Scientist: What is the target, and where does the binder sit on it?

Colleague: It is a bacterial transcriptional regulator of the ArsR family. The site combines helices near both ends of its chain with the C-terminal tail. All structures and binding changes here are computed predictions, not laboratory measurements.

Scientist: The target sequence is: MNTRNMILICKALSDTKRLEIVQILSDGEKCGCKILDKFNITQPTLSHHMKILVDCGLVNDRKEGKWHHYSLNKKVIREASSFIEALGK

The starting minibinder, 79 residues long, is: SDELRRMFEEARRRGTAAEAALEVAKEALRRGTRESVERFERVAEDYVRRNPVPDPEVAAVRVLIALAQAVFERRRRAQ

Backbone model:
Amino acid sequence: MNTRNMILICKALSDTKRLEIVQILSDGEKCGCKILDKFNITQPTLSHHMKILVDCGLVNDRKEGKWHHYSLNKKVIREASSFIEALGK
Amino acid sequence: SDELRRMFEEARRRGTAAEAALEVAKEALRRGTRESVERFERVAEDYVRRNPVPDPEVAAVRVLIALAQAVFERRRRAQ
Repeated sequence: MNTRNMILICKALSDTKRLEIVQILSDGEKCGCKILDKFNITQPTLSHHMKILVDCGLVNDRKEGKWHHYSLNKKVIREASSFIEALGK
Repeated sequence: SDELRRMFEEARRRGTAAEAALEVAKEALRRGTRESVERFERVAEDYVRRNPVPDPEVAAVRVLIALAQAVFERRRRAQ
């Protein structure tokens, strides 16, 4: 993991809503409809947040017809954790 | 310390403050003293205070402050 990718992740997680979305996904894949209901937000607002999370690599978007199923990218999570633990070593 | 401040201020002018904050945080954690981490926090918090939200660059600096604090405290407790 490089500095640029880590900065993108930091920017993605700097929003309270996106941090909560990541926490919800920590126990498994969720459909976008479940996330919408949980936060009482509009579809455009969800699409905005998910694009940021997908673009930084934290979230995978699995399309099934018109449905979107989101999950954490565990490889990226582990790489980010390792990057953090190595800061200044 | 003047070198760290100068590097951060130049990065601010170019819009690369998050990258600068990460490099300063890495150096503060390498030194591993409360003083070095507090110096990073002071410089980074001053930047955040002078730059209004919502700005993704400013928000990333806030995250980096929290991360540096958490790493320092975790290492301190492990000693």

Which parts face each other?

Colleague: Binder helices 2 and 4 meet target residues from T3 to S14 and from F83 to K89.

Scientist: The first round is E19R. Binder E19, on helix 2, only grazes target T3 and I7. Is binding gained or reduced?

Colleague: Greatly reduced, in the prediction. The variant has no reliable placement on the target. Arginine's length or reversed charge may be responsible, but such faint original contacts don't settle it.

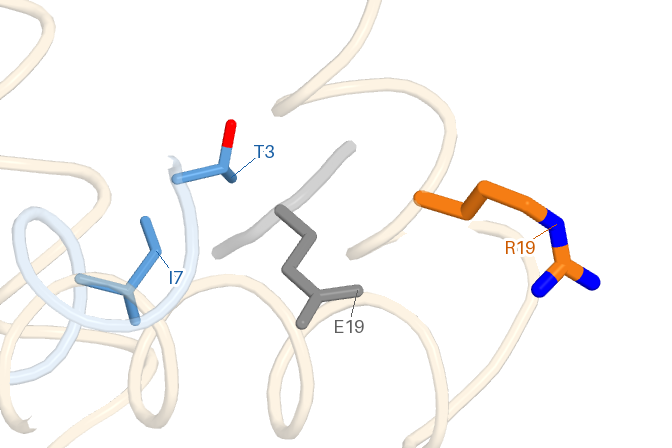
E19R overlaid on the earlier pose, with the old side chain gray, the new one orange, and target T3 and I7 blue. Throughout, dashed lines are the polar contacts of just the one model drawn; the text counts only contacts that most of the models share.

Scientist: Binder A60, on helix 4, rests against target K11. Is A60Q a stronger or weaker binder than the working design, our best so far?

Colleague: Much weaker, as modelled, with no trustworthy bound arrangement. Alanine lets helices approach closely, and glutamine probably needs more room than there is.

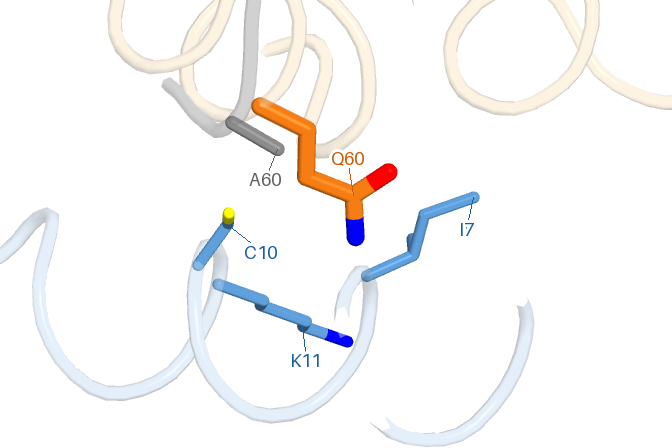
A60Q beside target I7, C10 and K11.

Scientist: L29 on binder helix 2 contacts target L87. Would L29S be expected to raise or lower binding?

Colleague: Lower it, most likely by a lot. The complex becomes uncertain. Serine is short and polar, so it presumably cannot supply the hydrophobic contact between the leucines.

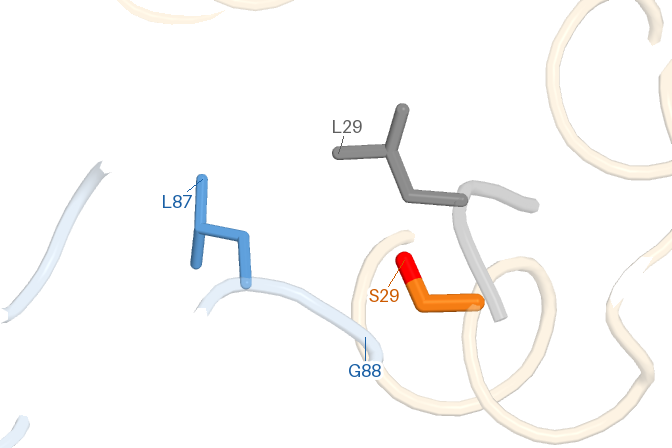
L29S superimposed on the earlier pose, with target L87 and G88.

Scientist: Binder A59, on helix 4, just brushes target S14. Give a verdict on A59Y: tighter, looser, or the same?

Colleague: Far looser, by prediction, and no convincing docking emerges. A light contact need not mean spare room, and the tyrosine ring may crowd the target helix.

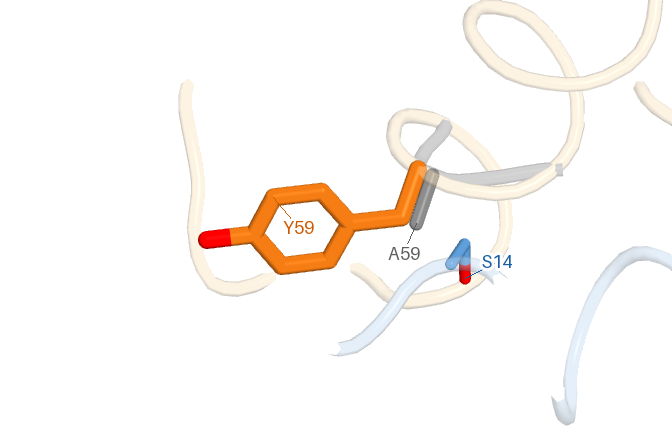
A59Y next to target S14.

Scientist: R30 on binder helix 2 lies against target G88. With R30L, would you call the result stronger or weaker?

Colleague: Much weaker in the model, which cannot place it reliably. The target's tail, with its polar backbone, may suit a long, flexible arginine better than a branched, oily leucine.

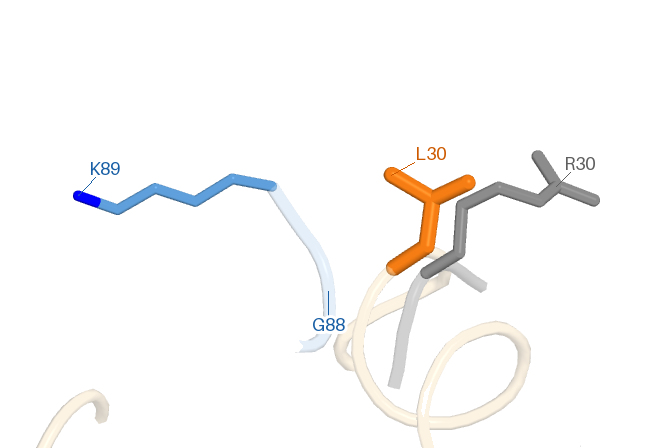
R30L near target G88 and K89.

Scientist: Binder R62, on helix 4, has no lasting contact with the target. Tell me if R62H compromises binding.

Colleague: It doesn't; predicted binding strengthens, and R62H enters the working design. H62 makes no consistent contact either, though binder E19 now settles against target I7. The benefit may be indirect, and the contacts don't establish its cause.

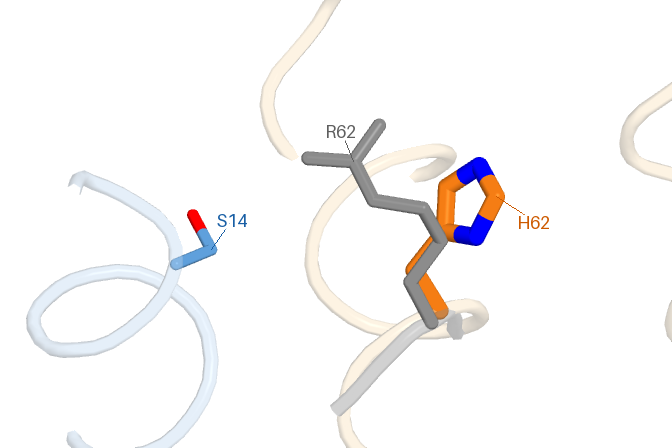
R62H shown with target S14.

Scientist: P56 on binder helix 4 leans on target K11. Is binding gained or reduced with P56D?

Colleague: Gained, by a large predicted margin, so P56D joins R62H in the working design. Aspartate keeps the packing and adds a salt bridge to K11. Binder E57 already pairs with that lysine, so the gain plausibly comes from more negative charge around it.

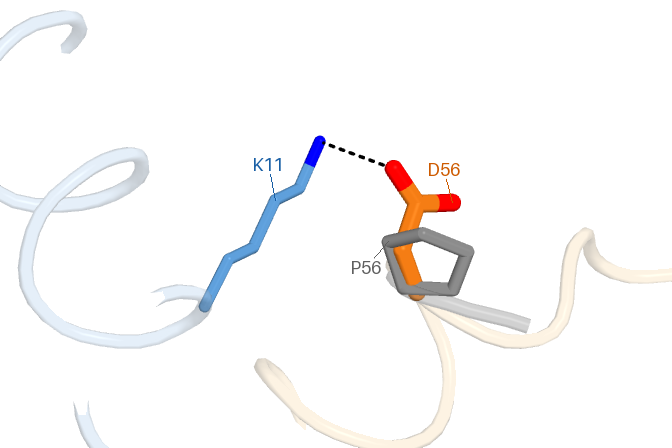
P56D beside target K11.

Scientist: Binder R75, on helix 4, hydrogen-bonds to the backbone of target E85 and L87. It also lies against K89, close to that residue's like charge. Is R75V stronger or weaker than the working design?

Colleague: Far weaker, as computed. Valine touches only target G88, and binder R30 loses its contact there. A valine side chain cannot form those hydrogen bonds, which apparently outweigh any repulsion from K89.

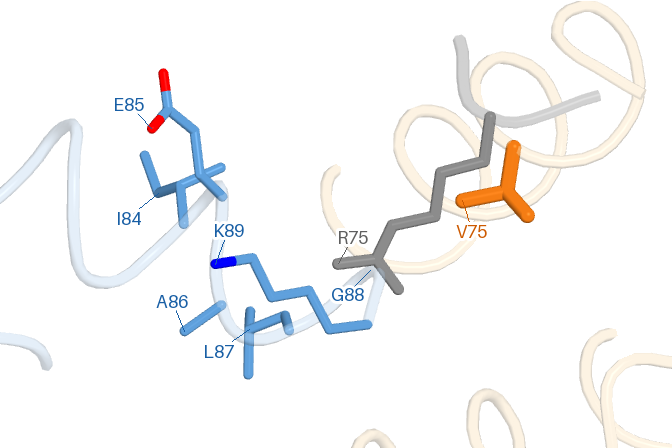
R75V with the target stretch from I84 to K89.

Scientist: Back to binder A60, against target K11. Would A60L be expected to raise or lower binding?

Colleague: Lower it sharply, most likely. No dependable complex is found. Nonpolar leucine fares like polar glutamine, which points to size as the problem.

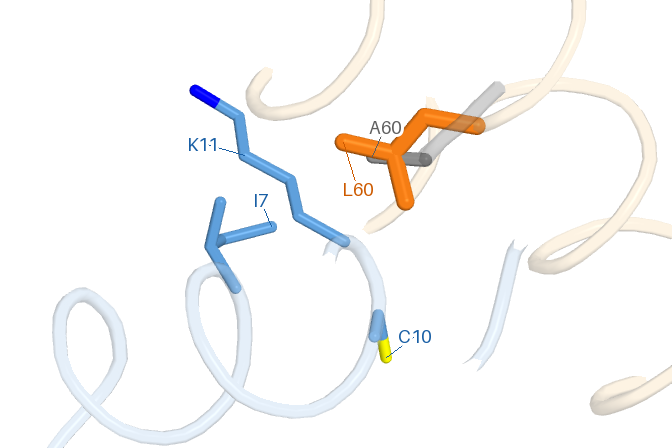
A60L among target I7, C10 and K11.

Scientist: A18 on binder helix 2 touches target I7. What is the verdict on A18M: tighter, looser, or the same?

Colleague: Much looser, in the prediction. Methionine reaches target I7 and C10, and binder A60 also picks up C10. However, binder D56 and E57 lose their salt bridges to target K11, and D56 loses its packing there too. The extra bulk seems to shift the interface, trading valuable charge pairs for nonpolar contact.

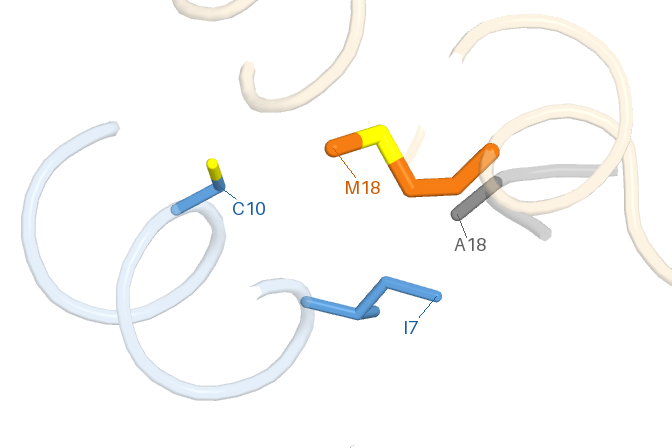
A18M with target I7 and C10.

Scientist: Binder L29 sits against target L87. If L29M were made, would you call the result stronger or weaker?

Colleague: Weaker, as modelled. Methionine still meets L87, but binder K26 no longer does. Leucine's branched shape may organize this patch better than a flexible, unbranched chain.

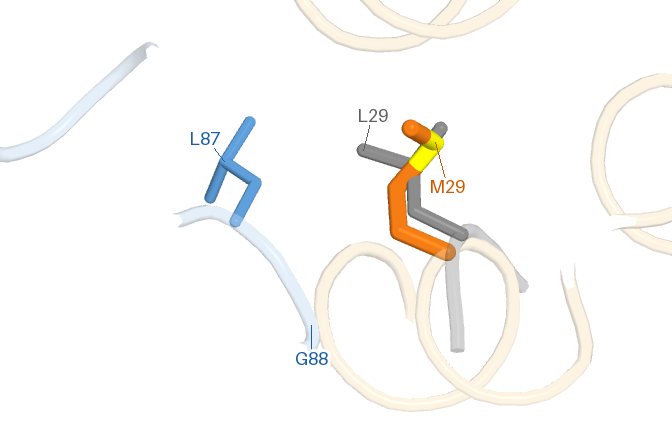
L29M beside target L87 and G88.

Scientist: E57 on binder helix 4 lies along target K11 and forms a salt bridge with it. Tell me if E57Q compromises binding.

Colleague: Yes, predicted binding is badly compromised. Glutamine hardly reaches K11, binder D56 stops packing against that lysine, and binder L67 loses a contact with target I84. Since glutamine is about glutamate's size, the missing charge is the likely cause.

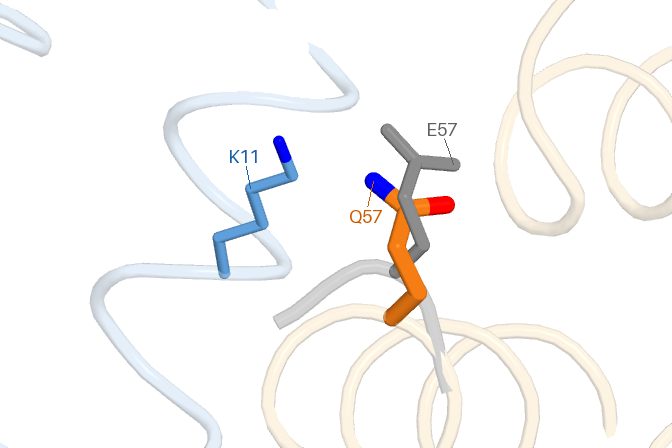
E57Q next to target K11.

Scientist: Take binder L29 again, the partner of target L87. Is binding gained or reduced with L29F?

Colleague: Heavily reduced, by prediction. Phenylalanine keeps the L87 contact and binder V71 gains one with target I84, but binder K26 and R30 come away from L87 and G88, respectively. The ring may displace the tail. Together with serine and methionine, it suggests that both hydrophobicity and shape matter here.

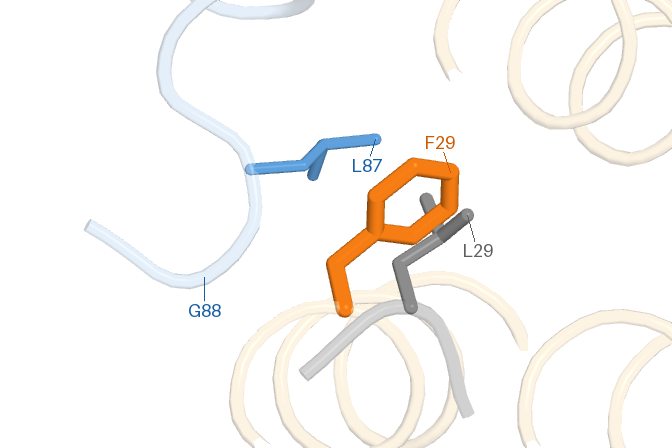
L29F near target L87 and G88.

Scientist: V63 on binder helix 4 nestles against target C10 and S14. Is V63I stronger or weaker than the working design?

Colleague: Weaker, as computed. Isoleucine touches the same residues, so the contacts don't explain the drop. Its extra carbon may overfill a snug space.

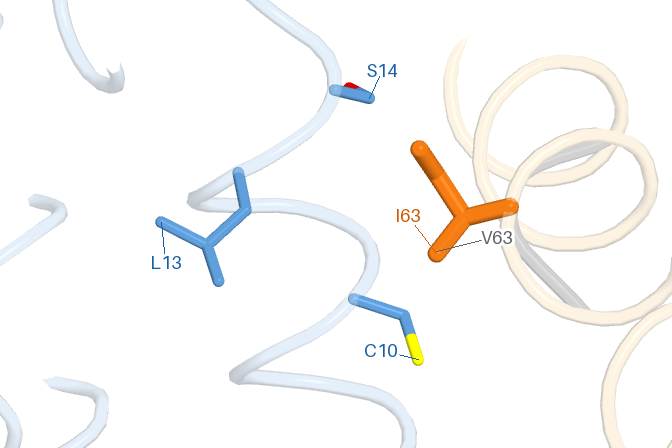
V63I with target C10, L13 and S14.

Scientist: At binder A18, which contacts target I7, would A18R be expected to raise or lower binding?

Colleague: Lower it, probably by a wide margin. The model finds no clear way to seat the binder. As with methionine, bulk is a likely obstacle, and a charge beside hydrophobic I7 could add to it.

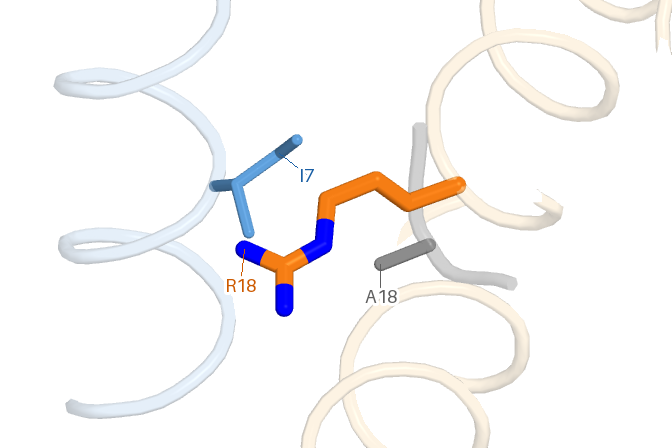
A18R beside target I7.

Scientist: Binder A59 only skims target S14. Your verdict on A59G: tighter, looser, or the same?

Colleague: Tighter, in the prediction, and the working design takes on A59G. Glycine still only skims S14, but neighboring binder A60 gains contact with target C10. Although glycine usually costs helix stability, removing the methyl may allow a closer approach, which also fits the poor result with tyrosine.

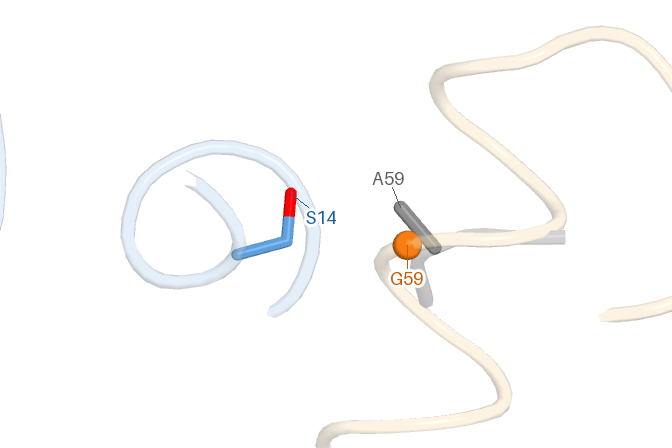
A59G near target S14.

Scientist: Binder A60 now rests on both C10 and K11 of the target. Would you call A60H stronger or weaker?

Colleague: Far weaker, as modelled, with no credible bound position. An amide, a branched hydrocarbon and a ring all fare poorly here, so the space probably admits only a very small side chain.

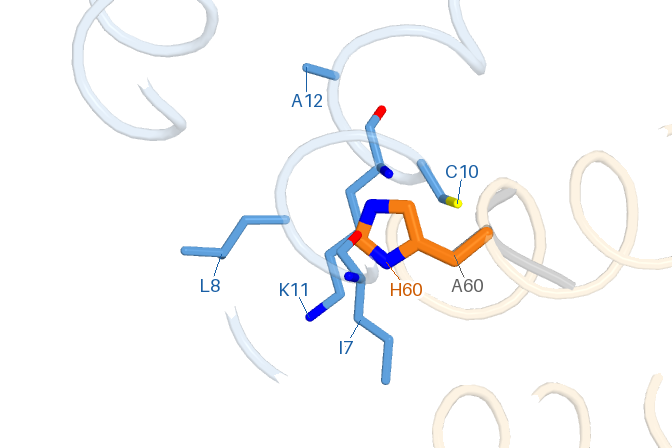
A60H placed on the earlier pose, with target I7, L8, C10, K11 and A12.

Scientist: L22 on binder helix 2 contacts target T3, I7 and F83. Tell me if L22Q compromises binding.

Colleague: Yes, severely, according to the prediction. Glutamine keeps T3 and F83 but loses I7, and a new salt bridge between binder R74 and target E85 doesn't compensate. A polar amide probably suits this largely hydrophobic junction between the target's helices poorly.

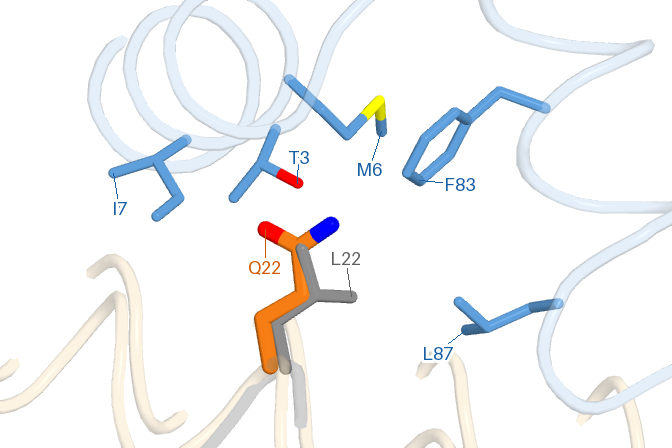
L22Q among target T3, M6, I7, F83 and L87.

Scientist: Which design comes out best overall?

Colleague: The one carrying the replacements P56D/A59G/R62H. Its predicted binding is far better than the starting design's, and its interface is modelled with confidence. Its sequence is: SDELRRMFEEARRRGTAAEAALEVAKEALRRGTRESVERFERVAEDYVRRNPVPDDEVGAVHVLIALAQAVFERRRRAQ

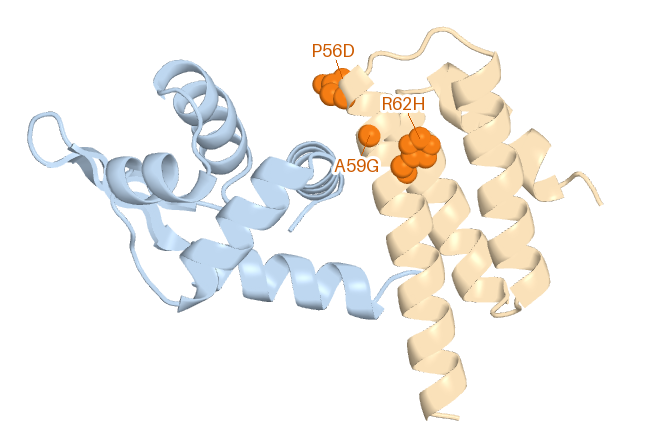
The whole final complex, with the target pale blue, the binder pale orange, and side chains that differ from the start as orange spheres.

Scientist: So what does this target want from a binder?

Colleague: The predictions favor acidic side chains at binder positions 56 and 57, paired with target K11, and arginine at 75 to hydrogen-bond to the backbone of target E85 and L87. They favor leucine at 22 against target T3, I7 and F83, leucine at 29 against L87, and arginine over leucine at 30 beside G88.

Along the target's N-terminal helix, they favor compact binder residues: alanine at 18 and 60, glycine at 59 and valine at 63. Glutamate at 19 and histidine at 62 are each preferred to arginine, for less clear reasons.

They argue against adding bulk at the compact positions, neutralizing binder E57, or making those leucines polar or differently shaped. A replacement that creates new contacts can still lower predicted binding when it disturbs the salt bridges to target K11 or the fit against the tail.